Target, DNA polymerase subunit beta from Oscillatoriales (possibly one domain of it): MKIREILQQKREEILNLAAQHGASNIRIFGSVARDEEREDSDIDFLVDMESDRSLLDRIGLIQDLEDLLGLSTVLK
Starting binder, a nanobody of 116 residues: QVQLQESGGGLVQAGGSLRLSCAASGNISGIIAMGWYRQAPGKEREFVAGIARTLTEYADSVKGRFTISRDNAKNTVYLQMNSLKPEDTAVYYCAAALPGEKENYWGQGTQVTVSS

The two are predicted to dock like this:
Amino acid sequence: MKIREILQQKREEILNLAAQHGASNIRIFGSVARDEEREDSDIDFLVDMESDRSLLDRIGLIQDLEDLLGLSTVLK
Amino acid sequence: QVQLQESGGGLVQAGGSLRLSCAASGNISGIIAMGWYRQAPGKEREFVAGIARTLTEYADSVKGRFTISRDNAKNTVYLQMNSLKPEDTAVYYCAAALPGEKENYWGQGTQVTVSS
């Protein structure tokens, strides 16, 4: 299964995790967004974090996304 | 609902080491990340280090000198501080983040003083 298909399958879960950590407007970019991913590719997410959220929220979101997806995750 | 208790601060000479501890108690099952911030007199509080389940992050100013770790059995996070500098002098605060909560939980702080 391609990474894009996994993301679509888990879309609602990803959005819920983002909201719990104060993140919105979550998007993919990089090789996955271009359909150029390799087996070992990271999933690159771009989000808008609420201005009153801490770096601990960001760290926690990265961890939760990696746990949900089982794939290496980068957050910008 | 969550209480954080720091310990391990003190006075140390430059080049020395200290280990800070932060014990979490209360309704801790939802904690997603814990970490350390510090505040020197007249300065804004700044991030030092954080840890989620396994993922760690450090401020650039402490990378290679400080190590954050966790003992899940004791619900305790540690900050090992090596090669201390006078610039590290500050009150160090433990913090915890929970999902669905905008504000972190904070400890009362522990003073670290590094003399030259």

Residues are counted sequentially along each chain, not by an antibody numbering scheme. All the structures and binding outcomes described here are computed; none has been measured.

The site on the target combines helices with a short loop. Its greasy center is Leu55, Leu56, Ile59 and Ile62. Around that lie polar Gln20, His21 and Gln63, and charged residues that are mostly acidic: Glu50, Asp52, Asp57, Glu66 and Asp67, with Arg53 as a basic exception. The starting binder covers the center with Ala33, Tyr37, Phe47, Ala52 and Ala97. Its CDR2 also reaches Gln63 through Arg53, Thr54 and Leu55, and its Arg53 forms a salt bridge with the target's Asp67. CDR3 runs along the loop and Gln20. An edit set is kept only when it improves the prediction; otherwise the next question returns to the same working design.

What happens if Gly35 to Ala in CDR1 is combined with Arg53 to Phe in CDR2? Predicted binding is sharply reduced, and the model finds no placement it trusts. In the working design, Gly35 only grazes the target's Leu56, while Arg53 holds Gln63 through its backbone and pairs with Asp67. Phe has no charge to offer Asp67, which may contribute, but the two edits cannot be separated.

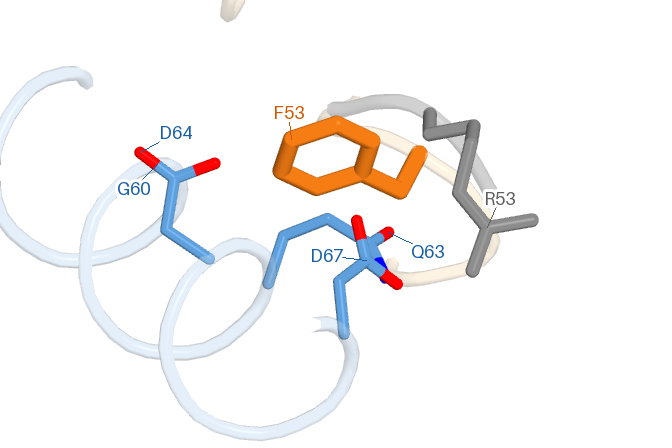
Arg53 to Phe, laid onto the earlier design's pose, with the target's Gly60, Gln63, Asp64 and Asp67; the old side chain is gray, the new one orange and the target blue. These views use one predicted model apiece and draw its polar contacts as dashes; some don't hold up in repeat predictions, and the text doesn't count them.

Does it matter if Leu55 in CDR2 becomes Ile? Predicted binding is essentially unchanged. Both residues pack on the target's Ile62 and Gln63 and keep a backbone hydrogen bond to Gln63. Elsewhere, the binder's Glu57 gains a salt bridge with the target's Arg58, while its Glu101 loses a backbone bond to the target's Arg53. The two side chains are equally greasy and similar in size, which probably explains the tie.

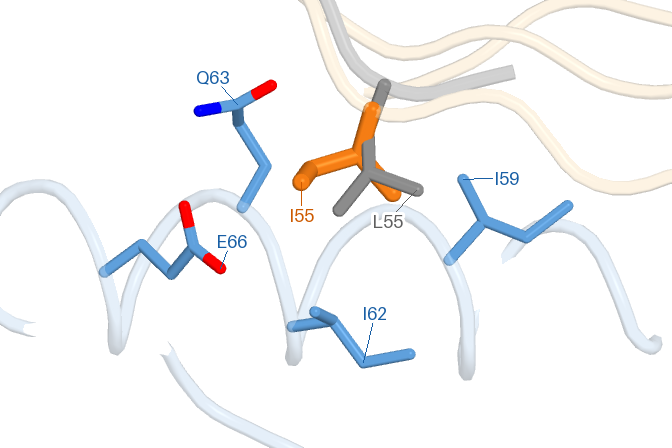
Leu55 to Ile beside the target's Ile59, Ile62, Gln63 and Glu66.

And if Lys102 in CDR3 becomes Arg? Predicted affinity stays about level. Lys102 packs on the target's Asp52; Arg102 instead forms a salt bridge with Glu50, but also lies against the target's Arg53. The new attraction is plausibly offset by the closeness of two positive charges.

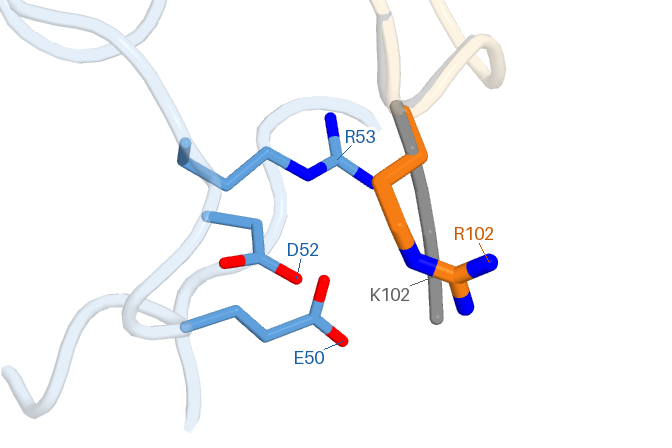
Lys102 to Arg beside the target's Glu50, Asp52 and Arg53.

Can Tyr stand in for Arg53 in CDR2? The modelled interaction gets weaker. Tyr53 keeps the backbone hydrogen bond to the target's Gln63 and still packs there, but the salt bridge with Asp67 is gone. The binder's Glu101 also loses its backbone bond to the target's Arg53. The likeliest reason is charge: neutral Tyr cannot pair with an acid as Arg does.

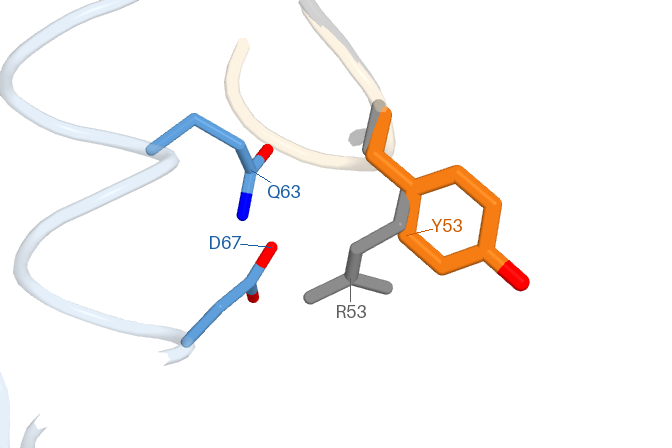
Arg53 to Tyr beside the target's Gln63 and Asp67.

How does the binder take Ala52 to Leu in CDR2 together with Lys102 to Glu in CDR3? The pair is computed to be strongly unfavorable, with no reliable placement. Ala52 had packed on the target's Ile59 and Gln63, and Lys102 on Asp52. Glu102 would bring a negative charge towards acidic Glu50 and Asp52, a plausible problem, though the larger Leu52 may be equally to blame.

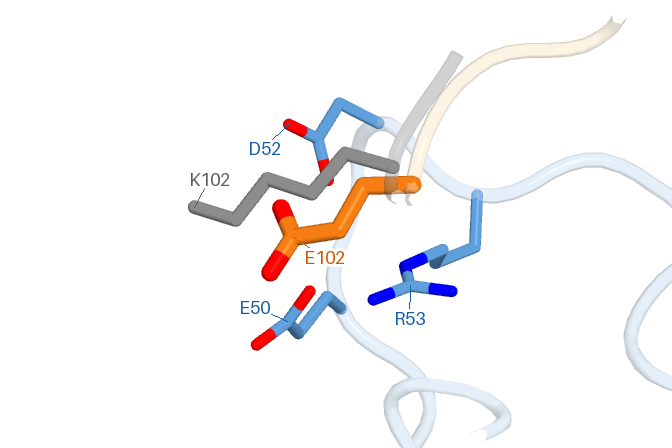
Lys102 to Glu, laid onto the earlier design's pose, with the target's Glu50, Asp52 and Arg53.

What do Met34 to Ala in CDR1 and Ala97 to Ser in CDR3 do together? Predicted binding is unchanged, or very nearly so. Position 34 touches the target's Leu56 only lightly before and after. Ser97 keeps the packing on Leu56 and adds a hydrogen bond to Asp57, while the binder's Ala52 loses its packing on Ile59. The polar gain may simply be balanced by the greasy loss.

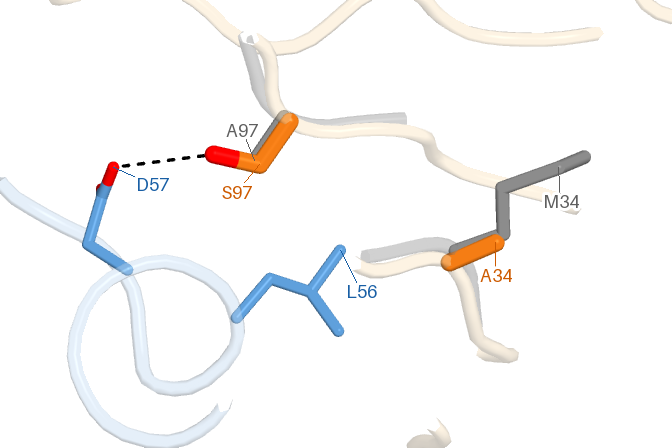
Ala97 to Ser and Met34 to Ala beside the target's Leu56 and Asp57.

Suppose Ile51 becomes Phe and Arg53 becomes Ser, both in CDR2. Predicted affinity decreases. Phe51, like Ile51, makes only slight contact with the target's Ile59. Ser53 retains the backbone bond to Gln63 and the packing there, but not the salt bridge with Asp67. The binder's Tyr37 gains a side-chain hydrogen bond to the backbone of the target's Leu55, while Ala52 loses its packing on Ile59. The missing charge at 53 is a likely factor, not a proven one.

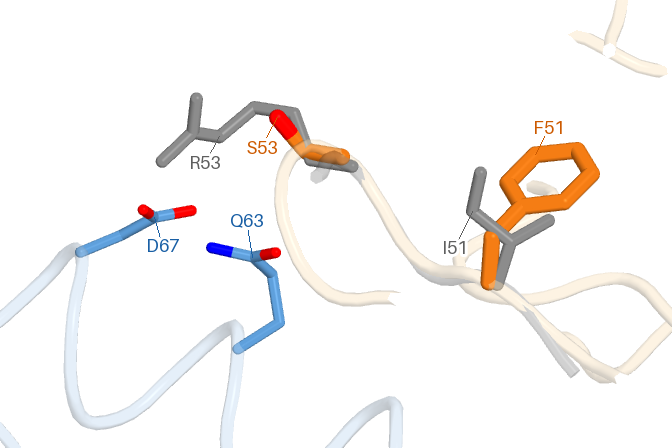
Arg53 to Ser and Ile51 to Phe beside the target's Gln63 and Asp67.

What if Ile32 in CDR1 becomes Ala and Glu57 in CDR2 becomes Arg? Predicted binding is improved, and both edits join the working design. The contacts do not show why: Ala32 gives up Ile32's packing on the target's His21 for light touches on His21 and Gly60, and Arg57 packs on Ile59 just as Glu57 did. Exchanging a negative charge for a positive one may suit this largely acidic surface, but neither edit is tested alone.

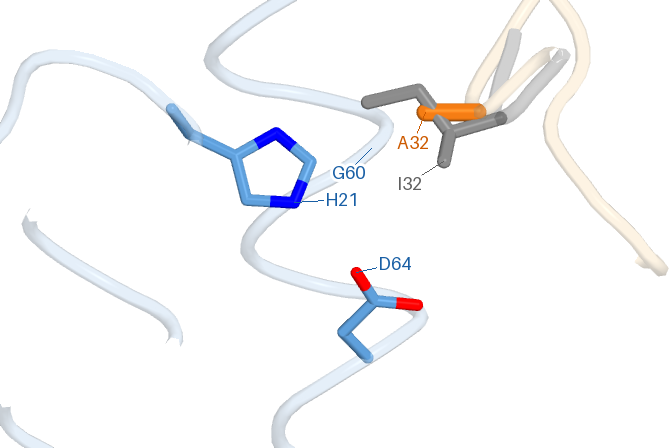
Ile32 to Ala beside the target's His21, Gly60 and Asp64.

What follows from Gly35 to Leu in CDR1, Gly50 to Lys and Arg53 to Asn in CDR2, and Gly100 to Gln in CDR3? Predicted affinity is far lower, and no pose is dependable. Gly35 and Gly50 skim the greasy center, Arg53 pairs with the target's Asp67, and Gly100 shares a backbone-to-backbone hydrogen bond with Gln20. Three glycines gain bulk at once, so crowding is a reasonable suspicion, but no single edit can be blamed.

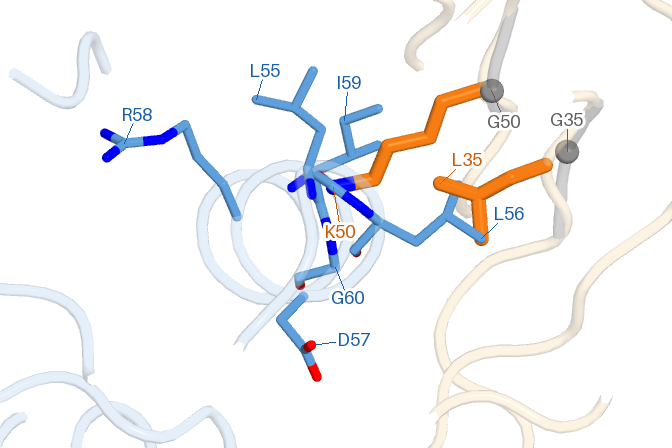
Gly50 to Lys and Gly35 to Leu, laid onto the earlier design's pose, with the target's Leu55, Leu56, Asp57, Arg58, Ile59 and Gly60.

Would Phe at position 50 of CDR2, in place of Gly, be accepted? This one edit is computed to be highly unfavorable, and the model loses its confident placement. Gly50 lies lightly against the target's Leu56 and Ile59. Phe is greasy like those neighbors, so polarity is hardly the objection; its size probably is.

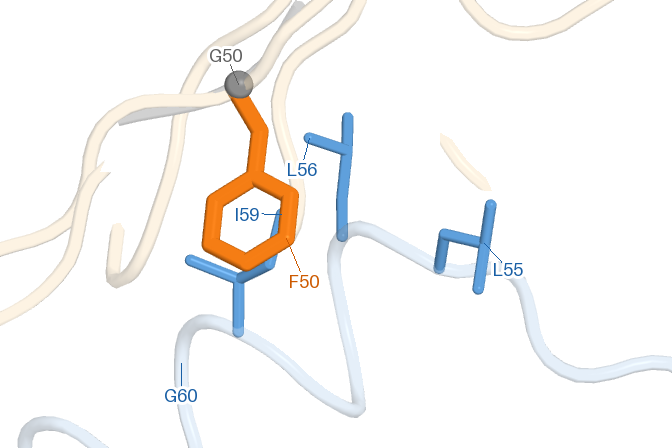
Gly50 to Phe, laid onto the earlier design's pose, with the target's Leu55, Leu56, Ile59 and Gly60.

What of four edits together: Gly35 to Tyr in CDR1, Ala52 to Gly in CDR2, and Ala96 to Glu and Gly100 to Leu in CDR3? Predicted binding is severely reduced, again without a trustworthy pose. Before the change, Gly35 and Ala96 brush the target's Leu56, Ala52 packs on Ile59 and Gln63, and Gly100 bonds to Gln20 backbone to backbone. A charged Glu96 near greasy Leu56 looks ill matched, though the other edits could matter as much.

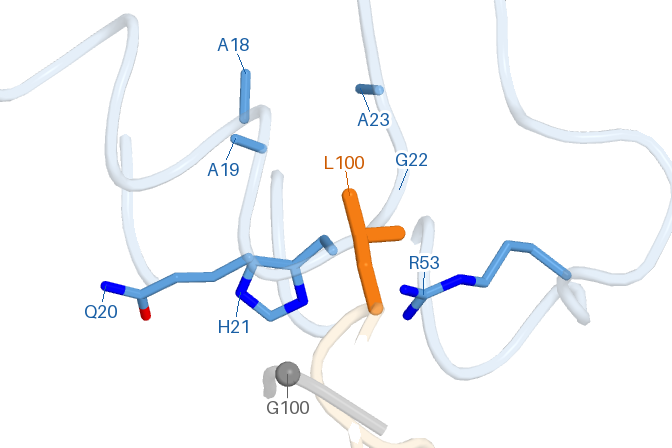
Gly100 to Leu, laid onto the earlier design's pose, with the target's Ala18, Ala19, Gln20, His21, Gly22, Ala23 and Arg53.

How does Pro99 to Ile in CDR3 fare? The modelled interaction gets stronger, and Ile99 enters the working design. Both residues pack on the target's Gln20, and the binder's Leu55 picks up packing on Gln63. Those contacts explain only part of the gain; the rest is left open.

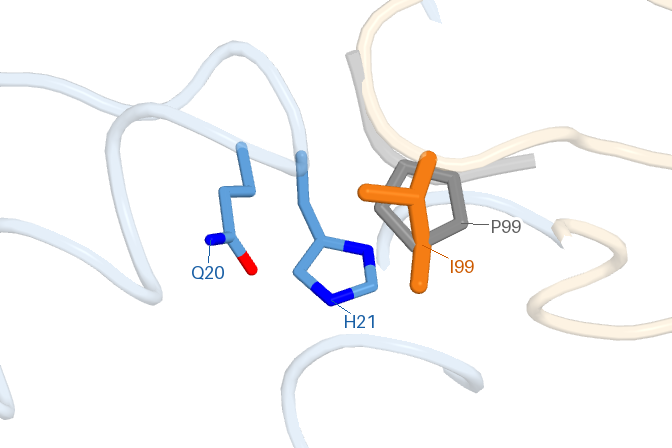
Pro99 to Ile beside the target's Gln20 and His21.

What do Thr56 to Ala in CDR2 and Leu98 to Val, Lys102 to Arg and Glu103 to Gly in CDR3 achieve together? Predicted affinity increases, and all four are carried forward. Position 56 has no steady contact either way, and Val98 just reaches the target's Arg53. Arg102 exchanges packing on that Arg53 for a salt bridge with Glu50, and Gly103 gains a backbone-to-backbone hydrogen bond with Asp52. Removing a negative charge near Asp52 may help, but the credit is shared.

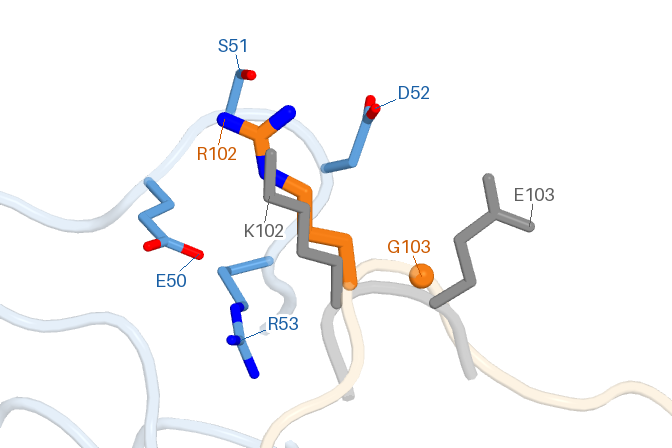
Lys102 to Arg and Glu103 to Gly beside the target's Glu50, Ser51, Asp52 and Arg53.

Now let Ala33 in CDR1 become Gly and Gly103 in CDR3 become Asp. Predicted affinity is lower. Ala33 had packed on the target's Leu56 and Ile59, whereas Gly33 only grazes Leu56. Asp103 loses the bond to Asp52, and a new contact between the binder's Ile99 and His21 does not make up the difference. Lost greasy surface and an added negative charge both fit, and the result does not separate them.

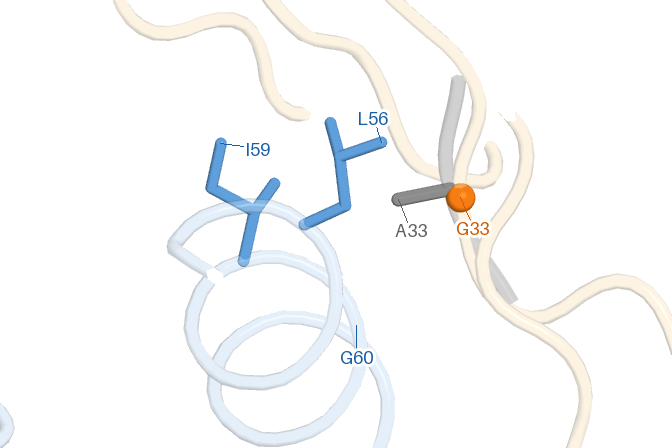
Ala33 to Gly beside the target's Leu56, Ile59 and Gly60.

What if Ile99 becomes Pro and Arg102 becomes Lys, both in CDR3? Predicted binding is reduced. Pro99 packs on the target's Gln20 and also His21, so its contacts alone do not predict a loss. Lys102 packs on Asp52 where Arg102 had paired with Glu50. That lost salt bridge is one possible reason, but position 99 changed too.

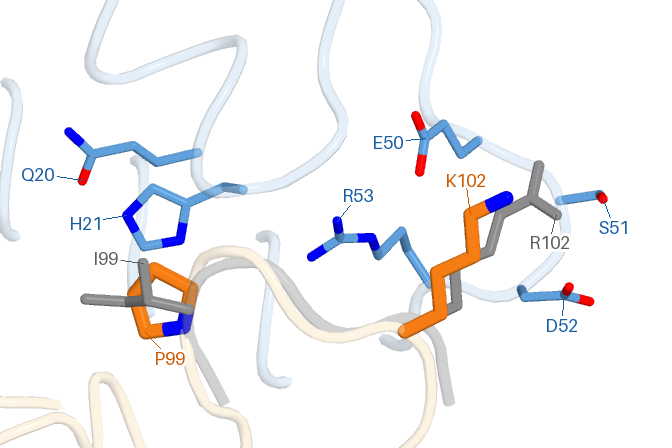
Arg102 to Lys and Ile99 to Pro beside the target's Gln20, His21, Glu50, Ser51, Asp52 and Arg53.

Consider Gly50 to Leu, Arg53 to Ser and Thr54 to Asn in CDR2, with Ala97 to Arg in CDR3. The set is computed to be very unfavorable, and no placement is convincing. It alters the light contact at Gly50, the salt bridge from Arg53, the bonds from Thr54 to the target's Gln63, and Ala97's packing on Leu56 and Asp57. Added bulk at position 50 is a likely contributor, since Phe there fails by itself.

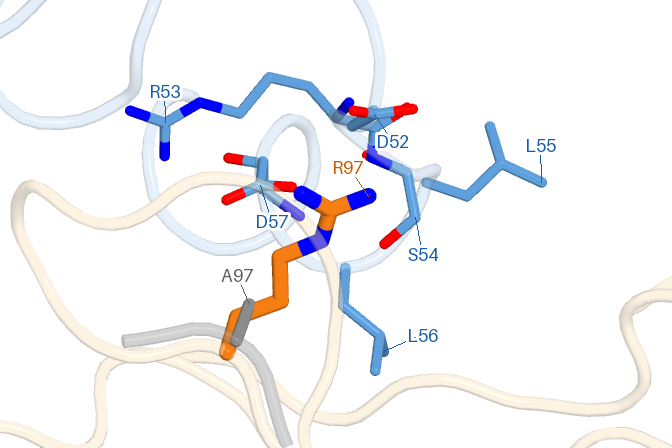
Ala97 to Arg, laid onto the earlier design's pose, with the target's Asp52, Arg53, Ser54, Leu55, Leu56 and Asp57.

What about Ala33 to Val in CDR1, Thr54 to Ile and Leu55 to Pro in CDR2, and Val98 to Thr in CDR3? Predicted binding is greatly reduced, with the pose left uncertain. Ala33 had packed on the target's Leu56 and Ile59, Thr54 and Leu55 had both bonded to Gln63, and Val98 had merely touched Arg53. Ile54 has no polar side chain with which to replace Thr54's hydrogen bond, one plausible cause among four edits.

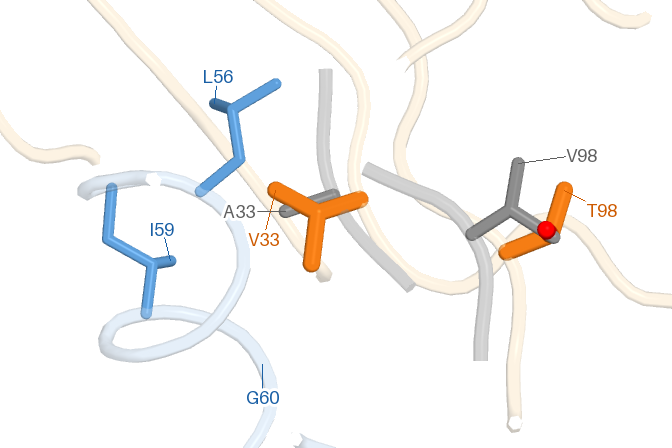
Ala33 to Val and Val98 to Thr beside the target's Leu56, Ile59 and Gly60.

Is anything lost when Arg102 in CDR3 becomes Lys by itself? Predicted affinity hardly moves. The salt bridge with the target's Glu50 gives way to packing on Asp52. Either positive side chain seems to suit this acidic edge. The earlier loss with Ile99 to Pro therefore probably owes more to position 99.

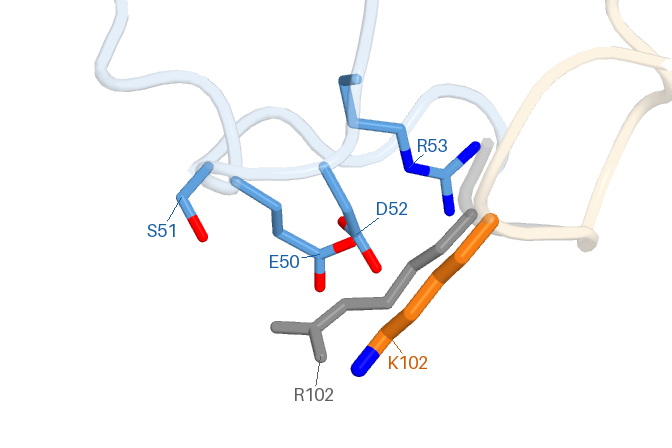
Arg102 to Lys beside the target's Glu50, Ser51, Asp52 and Arg53.

Finally, what comes of Gly50 to Tyr and Arg53 to His in CDR2 with Val98 to Pro and Arg102 to Lys in CDR3? The modelled interaction gets far weaker, and its placement cannot be relied on. Gly50's light contact with the target's Leu56 and Ile59 and Arg53's pairing with Asp67 are both disturbed. Arg102 to Lys is harmless alone, so suspicion falls on the others, with Tyr's bulk at position 50 a strong candidate.

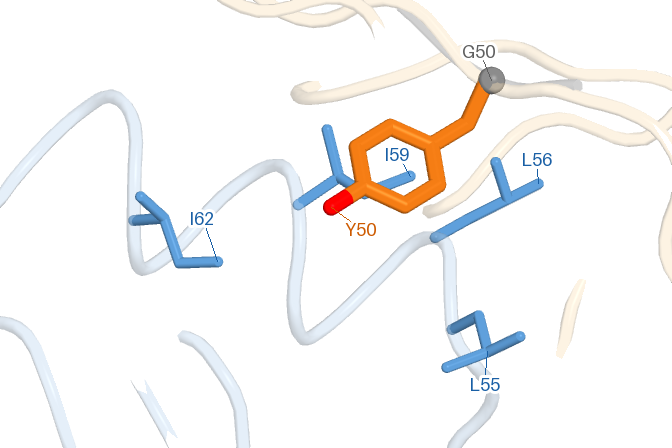
Gly50 to Tyr, laid onto the earlier design's pose, with the target's Leu55, Leu56, Ile59 and Ile62.

The best design is therefore the one carrying Ile32 to Ala, Thr56 to Ala, Glu57 to Arg, Leu98 to Val, Pro99 to Ile, Lys102 to Arg and Glu103 to Gly. Its predicted binding is much improved over the start, and its modelled interface is confident.

Final design: QVQLQESGGGLVQAGGSLRLSCAASGNISGIAAMGWYRQAPGKEREFVAGIARTLARYADSVKGRFTISRDNAKNTVYLQMNSLKPEDTAVYYCAAAVIGERGNYWGQGTQVTVSS

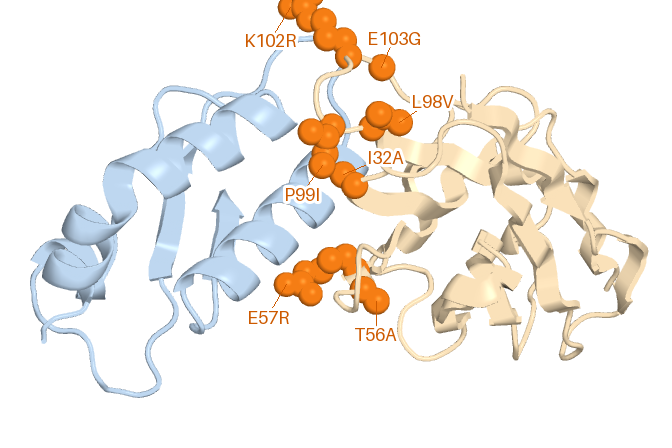
The whole final complex, with the target pale blue, the binder pale orange and the side chains that differ from the start shown as orange spheres.

What does this target want from a binder? The predictions favor small residues over its greasy center. Gly50 should stay Gly: Phe alone ruins the prediction, and Lys, Leu and Tyr each appear in sets that fail. Gly35 and Ala52 also look best left alone, though their replacements were never tested singly. Ala33 seems to have the right size, since Gly and Val both accompany losses, again in mixed sets. Position 97 tolerates Ser, while Arg occurs there only in a failed combination.

Beside the target's Gln63 and Asp67, the predictions favor Arg at position 53. Tyr alone weakens binding, and no set that replaces this Arg does well. Thr54 is worth keeping for its bonds to Gln63, with less certainty. Position 55 wants a greasy side chain, and Leu and Ile serve equally well.

Along the acidic loop, position 102 accepts Lys or Arg, while Glu appears only in a failed pair. Gly at 103 and Arg at 57 belong to improved sets, consistent with avoiding extra negative charge, though neither is proven alone. At position 99, Ile is favored over Pro. Gly100, which bonds to Gln20 through its backbone, is safest unchanged. Above all, the predictions advise against bulk at the tight center and against giving up the positive charge that faces Asp67.